Mutating a nanobody against a bacterial helix-turn-helix regulator

The starting design was a 112-residue nanobody set against a bacterial helix-turn-helix transcriptional regulator. All structures and outcomes here are computational, with each verdict coming from a predicted interface rather than an experiment.

Target: MNTKILRDLFIGFIRIHILFHANQESVFGSALMIELARHGYNVGPGTLYPILHGLEKDGLLLSKTRVVNGKRRRCYEITGYGKDLLDKARQQAKELIEEIDEENRNVNEKEY

Starting nanobody: EVQLVESGGGLVQAGGSLRLSCVASGIDIEDDIVAWYRQPPGNERDWVATIEGGSIFYADSVKGRFTVSRDNAKNTLYLQMNSLEPEDTATYYCWDEVDNIWGQGTLVTVSS

Predicted complex (target, then binder):
Amino acid sequence: MNTKILRDLFIGFIRIHILFHANQESVFGSALMIELARHGYNVGPGTLYPILHGLEKDGLLLSKTRVVNGKRRRCYEITGYGKDLLDKARQQAKELIEEIDEENRNVNEKEY
Amino acid sequence: EVQLVESGGGLVQAGGSLRLSCVASGIDIEDDIVAWYRQPPGNERDWVATIEGGSIFYADSVKGRFTVSRDNAKNTLYLQMNSLEPEDTATYYCWDEVDNIWGQGTLVTVSS
Repeated sequence: MNTKILRDLFIGFIRIHILFHANQESVFGSALMIELARHGYNVGPGTLYPILHGLEKDGLLLSKTRVVNGKRRRCYEITGYGKDLLDKARQQAKELIEEIDEENRNVNEKEY
Repeated sequence: EVQLVESGGGLVQAGGSLRLSCVASGIDIEDDIVAWYRQPPGNERDWVATIEGGSIFYADSVKGRFTVSRDNAKNTLYLQMNSLEPEDTATYYCWDEVDNIWGQGTLVTVSS
């Protein structure tokens, strides 16, 4: 219902956030959980790791084992396909926001 | 060769307890992110619990009833399951995030 719809929407935004951060630098799960929390997404391992697995299965991320602070971690990097999808998602998000902003301007403006 | 082998599954009456073991070989899981998942018959695999660093995370459905622990000397992950319900019936898998490997699973059947 409303909770399920909101969760599905937030999972979509979380995927885009993950792709964005993996495009900036190589990332691993616990660092992503901290970063997502800074953006208001309380994401635990039960949600995060299935998302990472799905993104890798779909060819949007690649992963490699690295040593970070003396501990083995699985680190994710964005692929070329992932960059293309991120660009498309960014374009669609921009178009949506512009459409919403136009509606607000029309409501608030008498003339341009 | 990296292997995870689960054991300890079986038939138990509702309200009962079981302790599952996951023995790792070919890797040292002491610092790895490791987890328990379960797959109910005819359903998708569900997250149960994760150890990540010094933190332990549980799915809401098992919180307070299940306890995860790790014996580093035996390279073994445990899942203590108390107050078992028929809905806990599933094949239980352990997972190592770093190498992205799964055990073969151990079946738990909870009868009413």

Residues are numbered sequentially along each chain, without an antibody numbering scheme.

The nanobody sat across a helical surface and a neighboring basic strand. On the helical side, its framework W47 and CDR2 residues T50 and F57 rested on target P45, while its E52 hydrogen-bonded to target S30 and Y49. Binder I33 in CDR1 and W95 and E97 in CDR3 lay against that same tyrosine. Along the strand, binder D31 touched target K71, binder D32 and D99 formed salt bridges with target R72, and the backbone of binder V98 hydrogen-bonded to target T65 and R74. Each mutant was made from the running best, initially this design, and compared with it.

D96A/V98S, in CDR3, was predicted to bind worse. Binder D96 had only grazed target R72, and alanine made no lasting contact. Serine kept the valine's backbone hydrogen bonds but no longer packed against target T65, and binder D32 lost its salt bridge. Reduced packing and charge pairing may both have contributed.

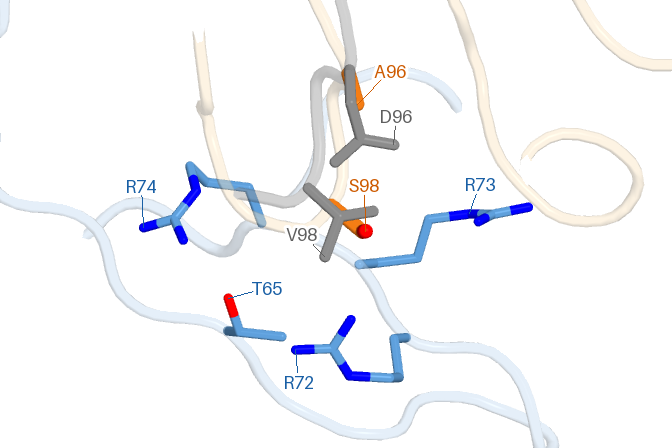
V98S and D96A near target T65 and R72 to R74, with old side chains in gray, new ones in orange and target residues in blue. Each close-up shows one of several predicted models, with close polar atoms joined by dashes; the text follows the consensus of the predictions, so the two can differ.

F57Y/V98S was computed to be unfavorable. Tyrosine rested on target P45 as phenylalanine had, but serine lost both the packing and the hydrogen bond to target T65. Both serine mutants suggested that a small polar side chain fills this spot less well than valine, though neither tested it alone.

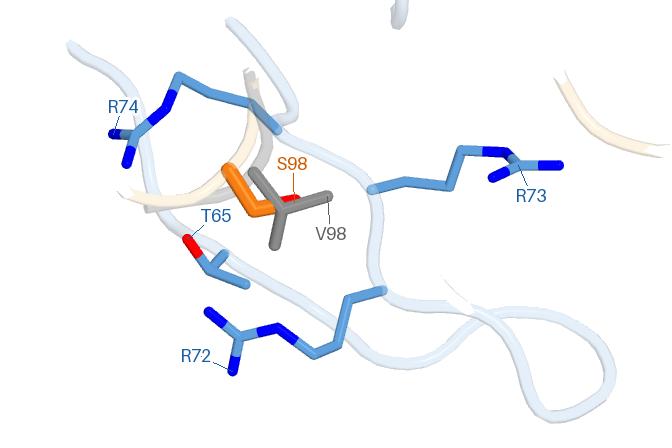
V98S beside target T65, R72, R73 and R74.

I33Y/D99P was predicted to be severely damaging. Binder I33 had packed against target Y49, and binder D99 had paired with target R72. The mutant could not be placed reliably, so crowding by tyrosine and the loss of charge and flexibility with proline remained only possible causes.

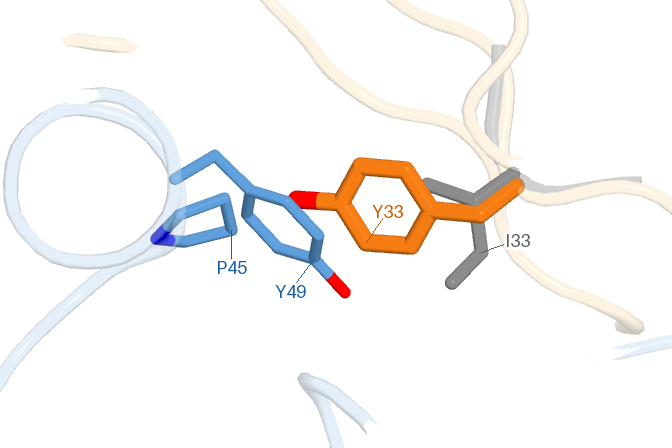
I33Y with target P45 and Y49.

D31A/D96S/N100Q was predicted to be tolerated, with little net change. Alanine gave up CDR1 contacts with target K71 and R73, and serine made no persistent contact. In CDR3, glutamine settled against target R74, and binder E97 gained hydrogen bonds to target H53 and Y76. Gains and losses apparently balanced, and the starting design was retained.

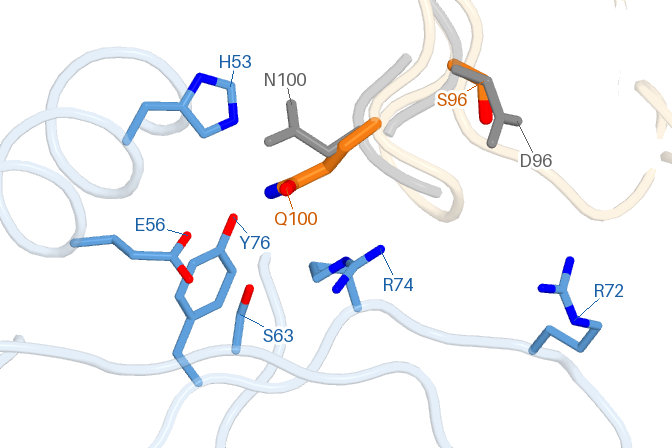
N100Q and D96S with target H53, E56, R72, R74 and Y76.

D28E/D31Q, in CDR1, was predicted to bind worse. Glutamate lost the aspartate's faint contact with target R72. Glutamine only brushed target K71 and R73, where D31 had provided packing and a backbone hydrogen bond. Unlike in the previous mutant, no new contacts offset the loss.

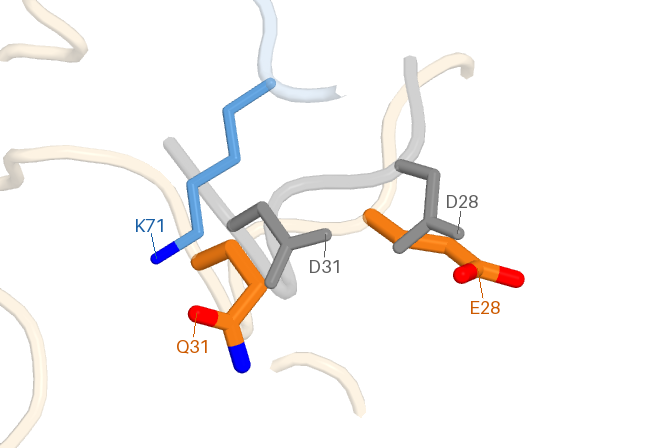
D31Q and D28E near target K71.

E52K/F57S/E97Q was computed to be highly unfavorable. No dependable binding arrangement emerged. The mutations removed a ring from target P45 and acids from beside target Y49, while adding positive charge near a basic strand. Any of these could have mattered.

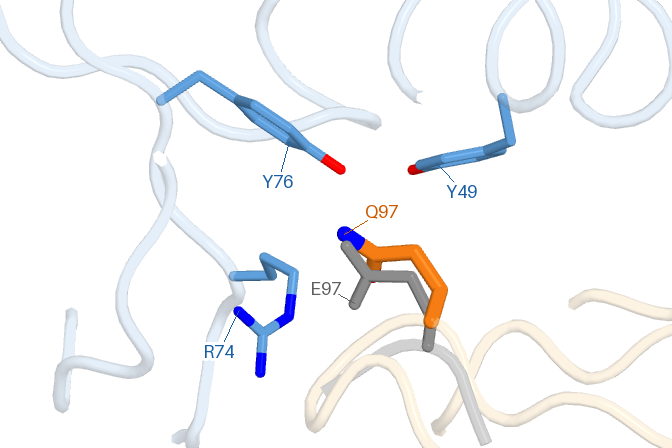
E97Q with target Y49, R74 and Y76.

E52S/F57W, in CDR2, was predicted to bind better. Serine abandoned the glutamate's hydrogen bonds to target S30 and Y49, so these were evidently dispensable here. Tryptophan stayed on target P45, and binder N100 came to rest on target R74. A broader ring may cover proline better, but several other contacts disappeared, and the contacts alone did not explain the gain. Both mutations were carried forward in the new running best.

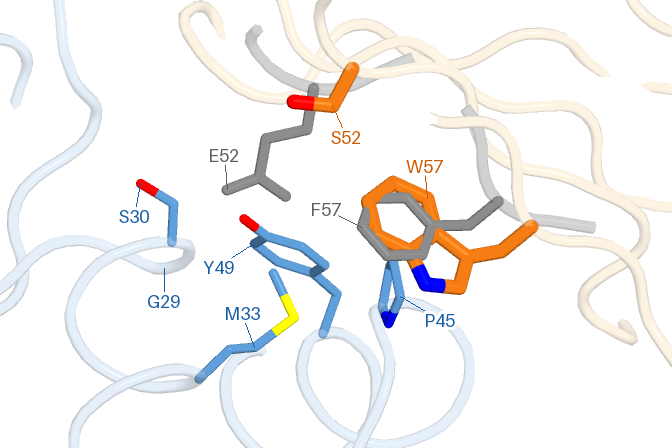
E52S and F57W with target S30, M33, P45 and Y49.

W57R/V98A/N100Q was predicted to bind far worse. Arginine replaced the ring on target P45, alanine shortened the side chain against target R72, and glutamine lengthened the one against target R74. With no trustworthy model of the complex, lost nonpolar packing was only a plausible explanation.

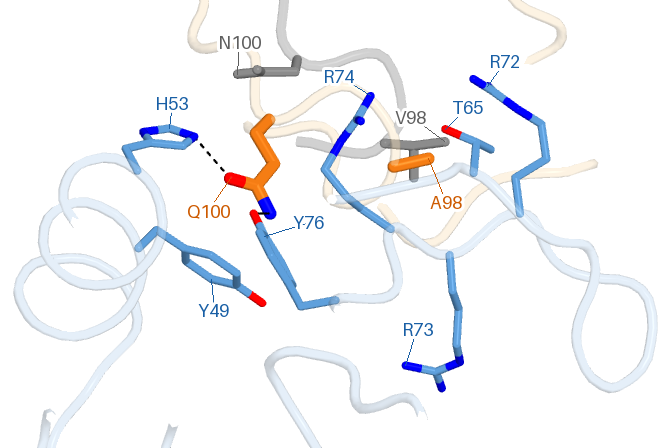
V98A and N100Q with target T65, R72, R73, R74 and Y76.

For I33R/T50N/W57F, the prediction was severe damage. The original residues had packed on target Y49 and P45, and the mutant found no convincing fit. Phenylalanine had served in the starting design, so suspicion fell more on the charged arginine and polar asparagine facing these rings.

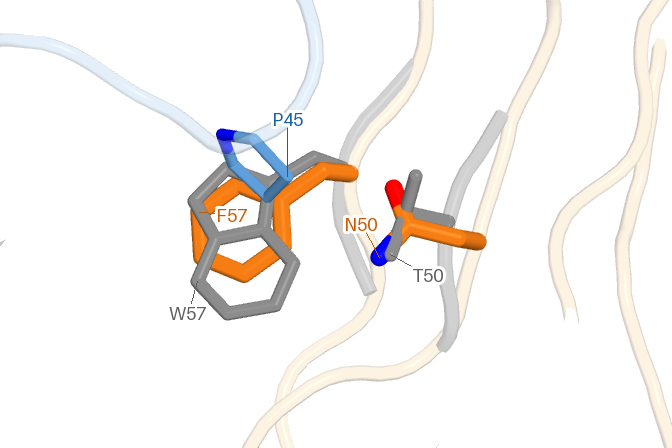
T50N and W57F by target P45, with the mutant laid onto the earlier design's pose.

I33V/T50R/V98F was computed to be strongly unfavorable. Its position on the target was uncertain. Valine only trimmed the side chain facing target Y49, whereas arginine and phenylalanine added considerable bulk by target P45 and R72, respectively, and may not have fitted.

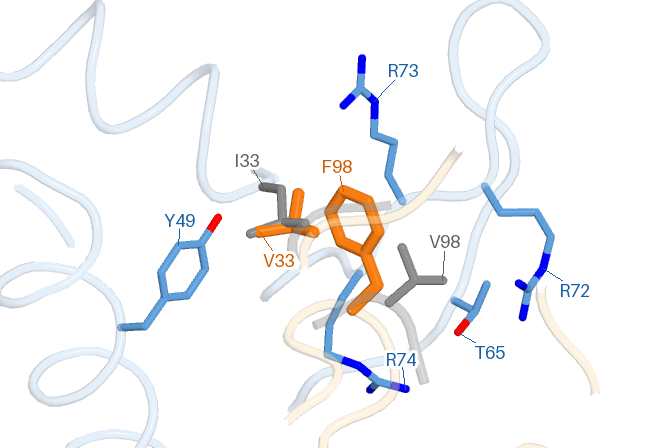
V98F and I33V with target Y49, T65 and R72 to R74, the mutant overlaid on the earlier design's pose.

I33V/S52D/N100R was predicted to bind far better. Valine preserved the packing on target Y49. Aspartate, replacing a serine with no stable partner, formed a salt bridge with target R73. Where asparagine had simply leaned on target R74, arginine reached a salt bridge with target E56 and a hydrogen bond with target Y76, despite the like charge of R74 nearby.

CDR1 also engaged further: binder E30 made a backbone hydrogen bond to target K71, and binder D31 paired with that lysine's charge and with the backbone of target R72. Better charge matching probably outweighed the lost packing of binder W95, although no mutation could take sole credit. All three passed into the new running best.

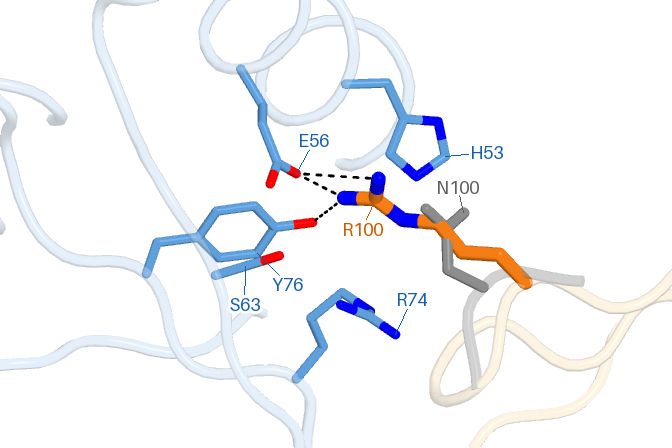
N100R among target H53, E56, S63, R74 and Y76.

E30I/D31L/D32E was predicted to bind worse. Glutamate maintained the salt bridge to target R72, but isoleucine and leucine gave up the backbone bonds to the strand and D31's pairing with target K71. Binder D52 picked up that lysine, apparently without making up the difference. Hydrophobic side chains seemed poorly matched to this charged edge.

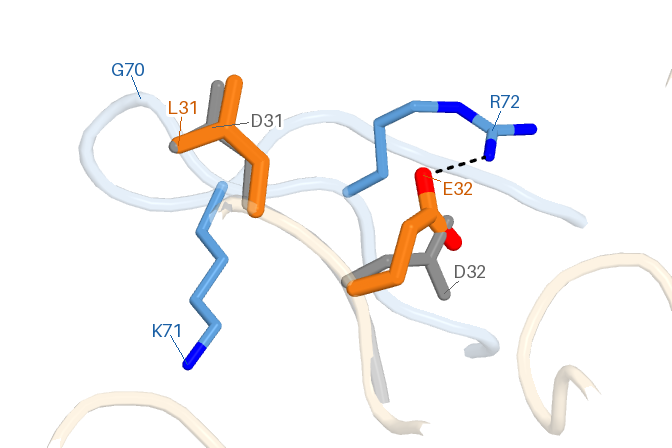
D31L and D32E beside target G70, K71 and R72.

V98L/D99L/R100H was predicted to be very damaging. L98 kept the valine's contacts, but L99 lost the salt bridge to target R72. Histidine hydrogen-bonded to target H53 and R74 in place of arginine's links to target E56 and Y76, and CDR1 released target K71. The new contacts appeared to be poor substitutes for charge pairs.

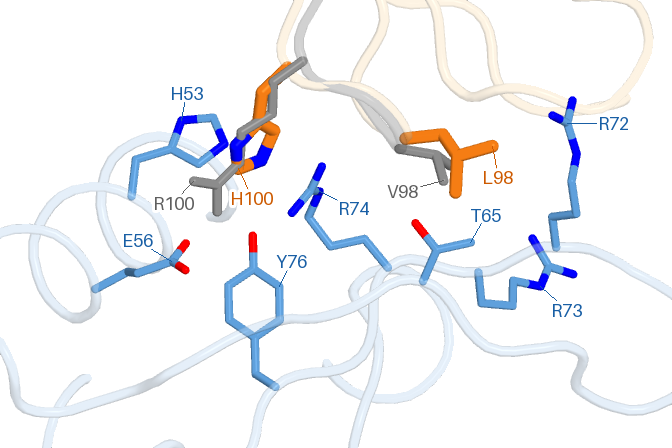
V98L and R100H with target H53, E56, T65, R72 to R74 and Y76.

I27Q/E97F was computed to be markedly unfavorable. In CDR1, glutamine packed on target R72, which isoleucine had scarcely reached. Phenylalanine still lay against target Y49 but lacked the glutamate's hydrogen bond to target H53. Binder E30 and D31 also lost their bonds to target K71, suggesting a shift in how the nanobody sat.

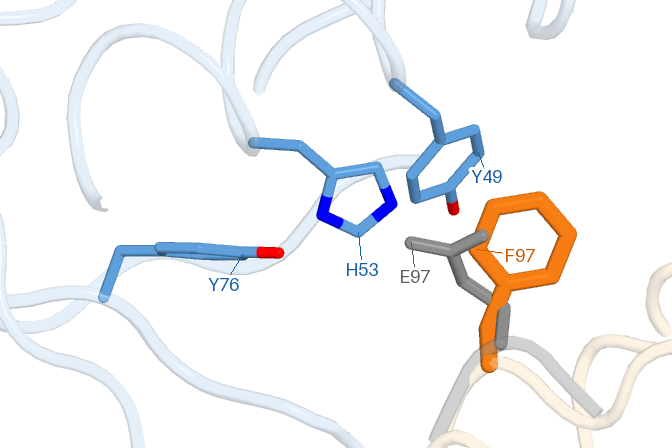
E97F with target Y49, H53 and Y76.

D31G/D32E/T50V was predicted to bind much worse. Glutamate and valine preserved the contacts with target R72 and P45, respectively. Glycine lost the salt bridge to target K71 and the backbone bond to target R72, and binder E30 let go too. A loosened CDR1 was the likeliest cause. Alanine had been tolerated at position 31 in an earlier combination, but before that salt bridge existed.

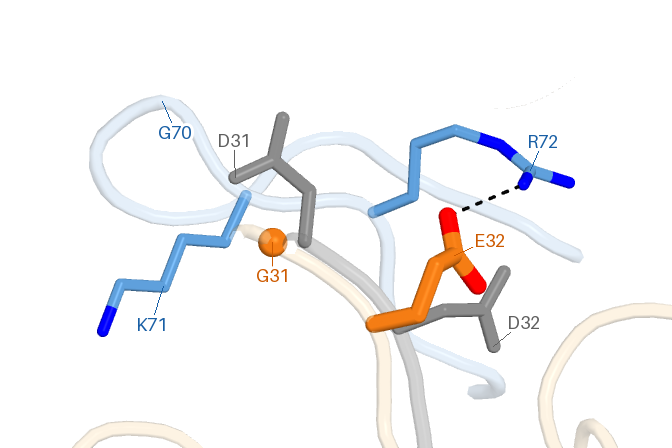
D31G and D32E next to target G70, K71 and R72.

With E97R/R100Y, binding was predicted to be far worse. R97 stayed on target Y49 but traded the hydrogen bond to target H53 for one to target Y76. Tyrosine reached target E56 and Y76, yet offered only a hydrogen bond where arginine had made a salt bridge. That weaker pairing, or the charge reversal at position 97, could have accounted for the drop.

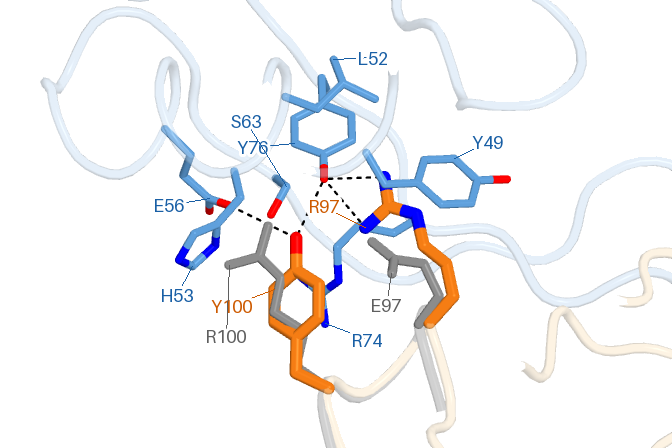
R100Y and E97R with target Y49, H53, E56, R74 and Y76.

E97P/R100Y was computed to be highly unfavorable. Proline packed on target Y49 without bonding to target H53, tyrosine again replaced the salt bridge to target E56 with a hydrogen bond, and CDR1 lost its hold on target K71. Because both tyrosine mutants also changed E97, the effects of the two positions could not be separated.

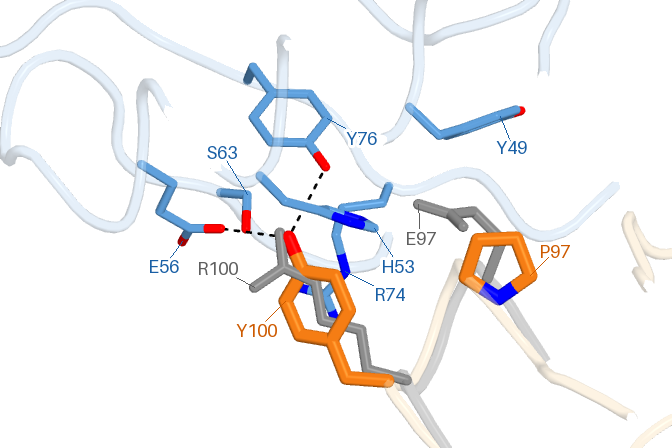
R100Y and E97P with target Y49, H53, E56, R74 and Y76.

The best design overall came from E52S/F57W followed by I33V/S52D/N100R, amounting to I33V/E52D/F57W/N100R. It was predicted to bind far better than the start, with a confidently modelled interface.

Final nanobody: EVQLVESGGGLVQAGGSLRLSCVASGIDIEDDVVAWYRQPPGNERDWVATIDGGSIWYADSVKGRFTVSRDNAKNTLYLQMNSLEPEDTATYYCWDEVDRIWGQGTLVTVSS

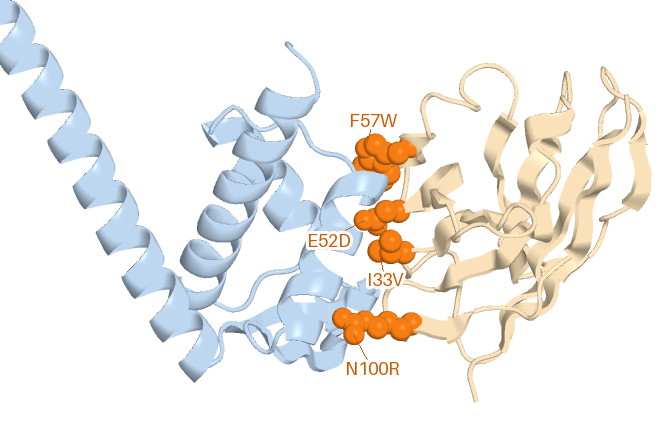
The final complex, with the target in pale blue, the binder in pale orange and side chains that differ from the start as orange spheres.

For this target, the predictions favor charge matching along the basic strand, with binder aspartates at 31 facing target K71, at 32 and 99 facing target R72, and at 52 facing target R73. They also favor arginine at binder position 100 to reach target E56 and Y76, glutamate at 97 for target Y49 and H53, and valine at 98, packed against the strand with its backbone bonded to target R74. On the helical side, they favor tryptophan at binder position 57 over target M33 and P45, supported by binder W47 and T50, and a compact hydrophobic residue at 33 against target Y49.

The predictions argue against stripping the acids that pair with the strand, placing long positive side chains against target P45 or Y49, and exchanging salt bridges for neutral contacts. Since every mutant combined several mutations, these preferences are inferences from combinations.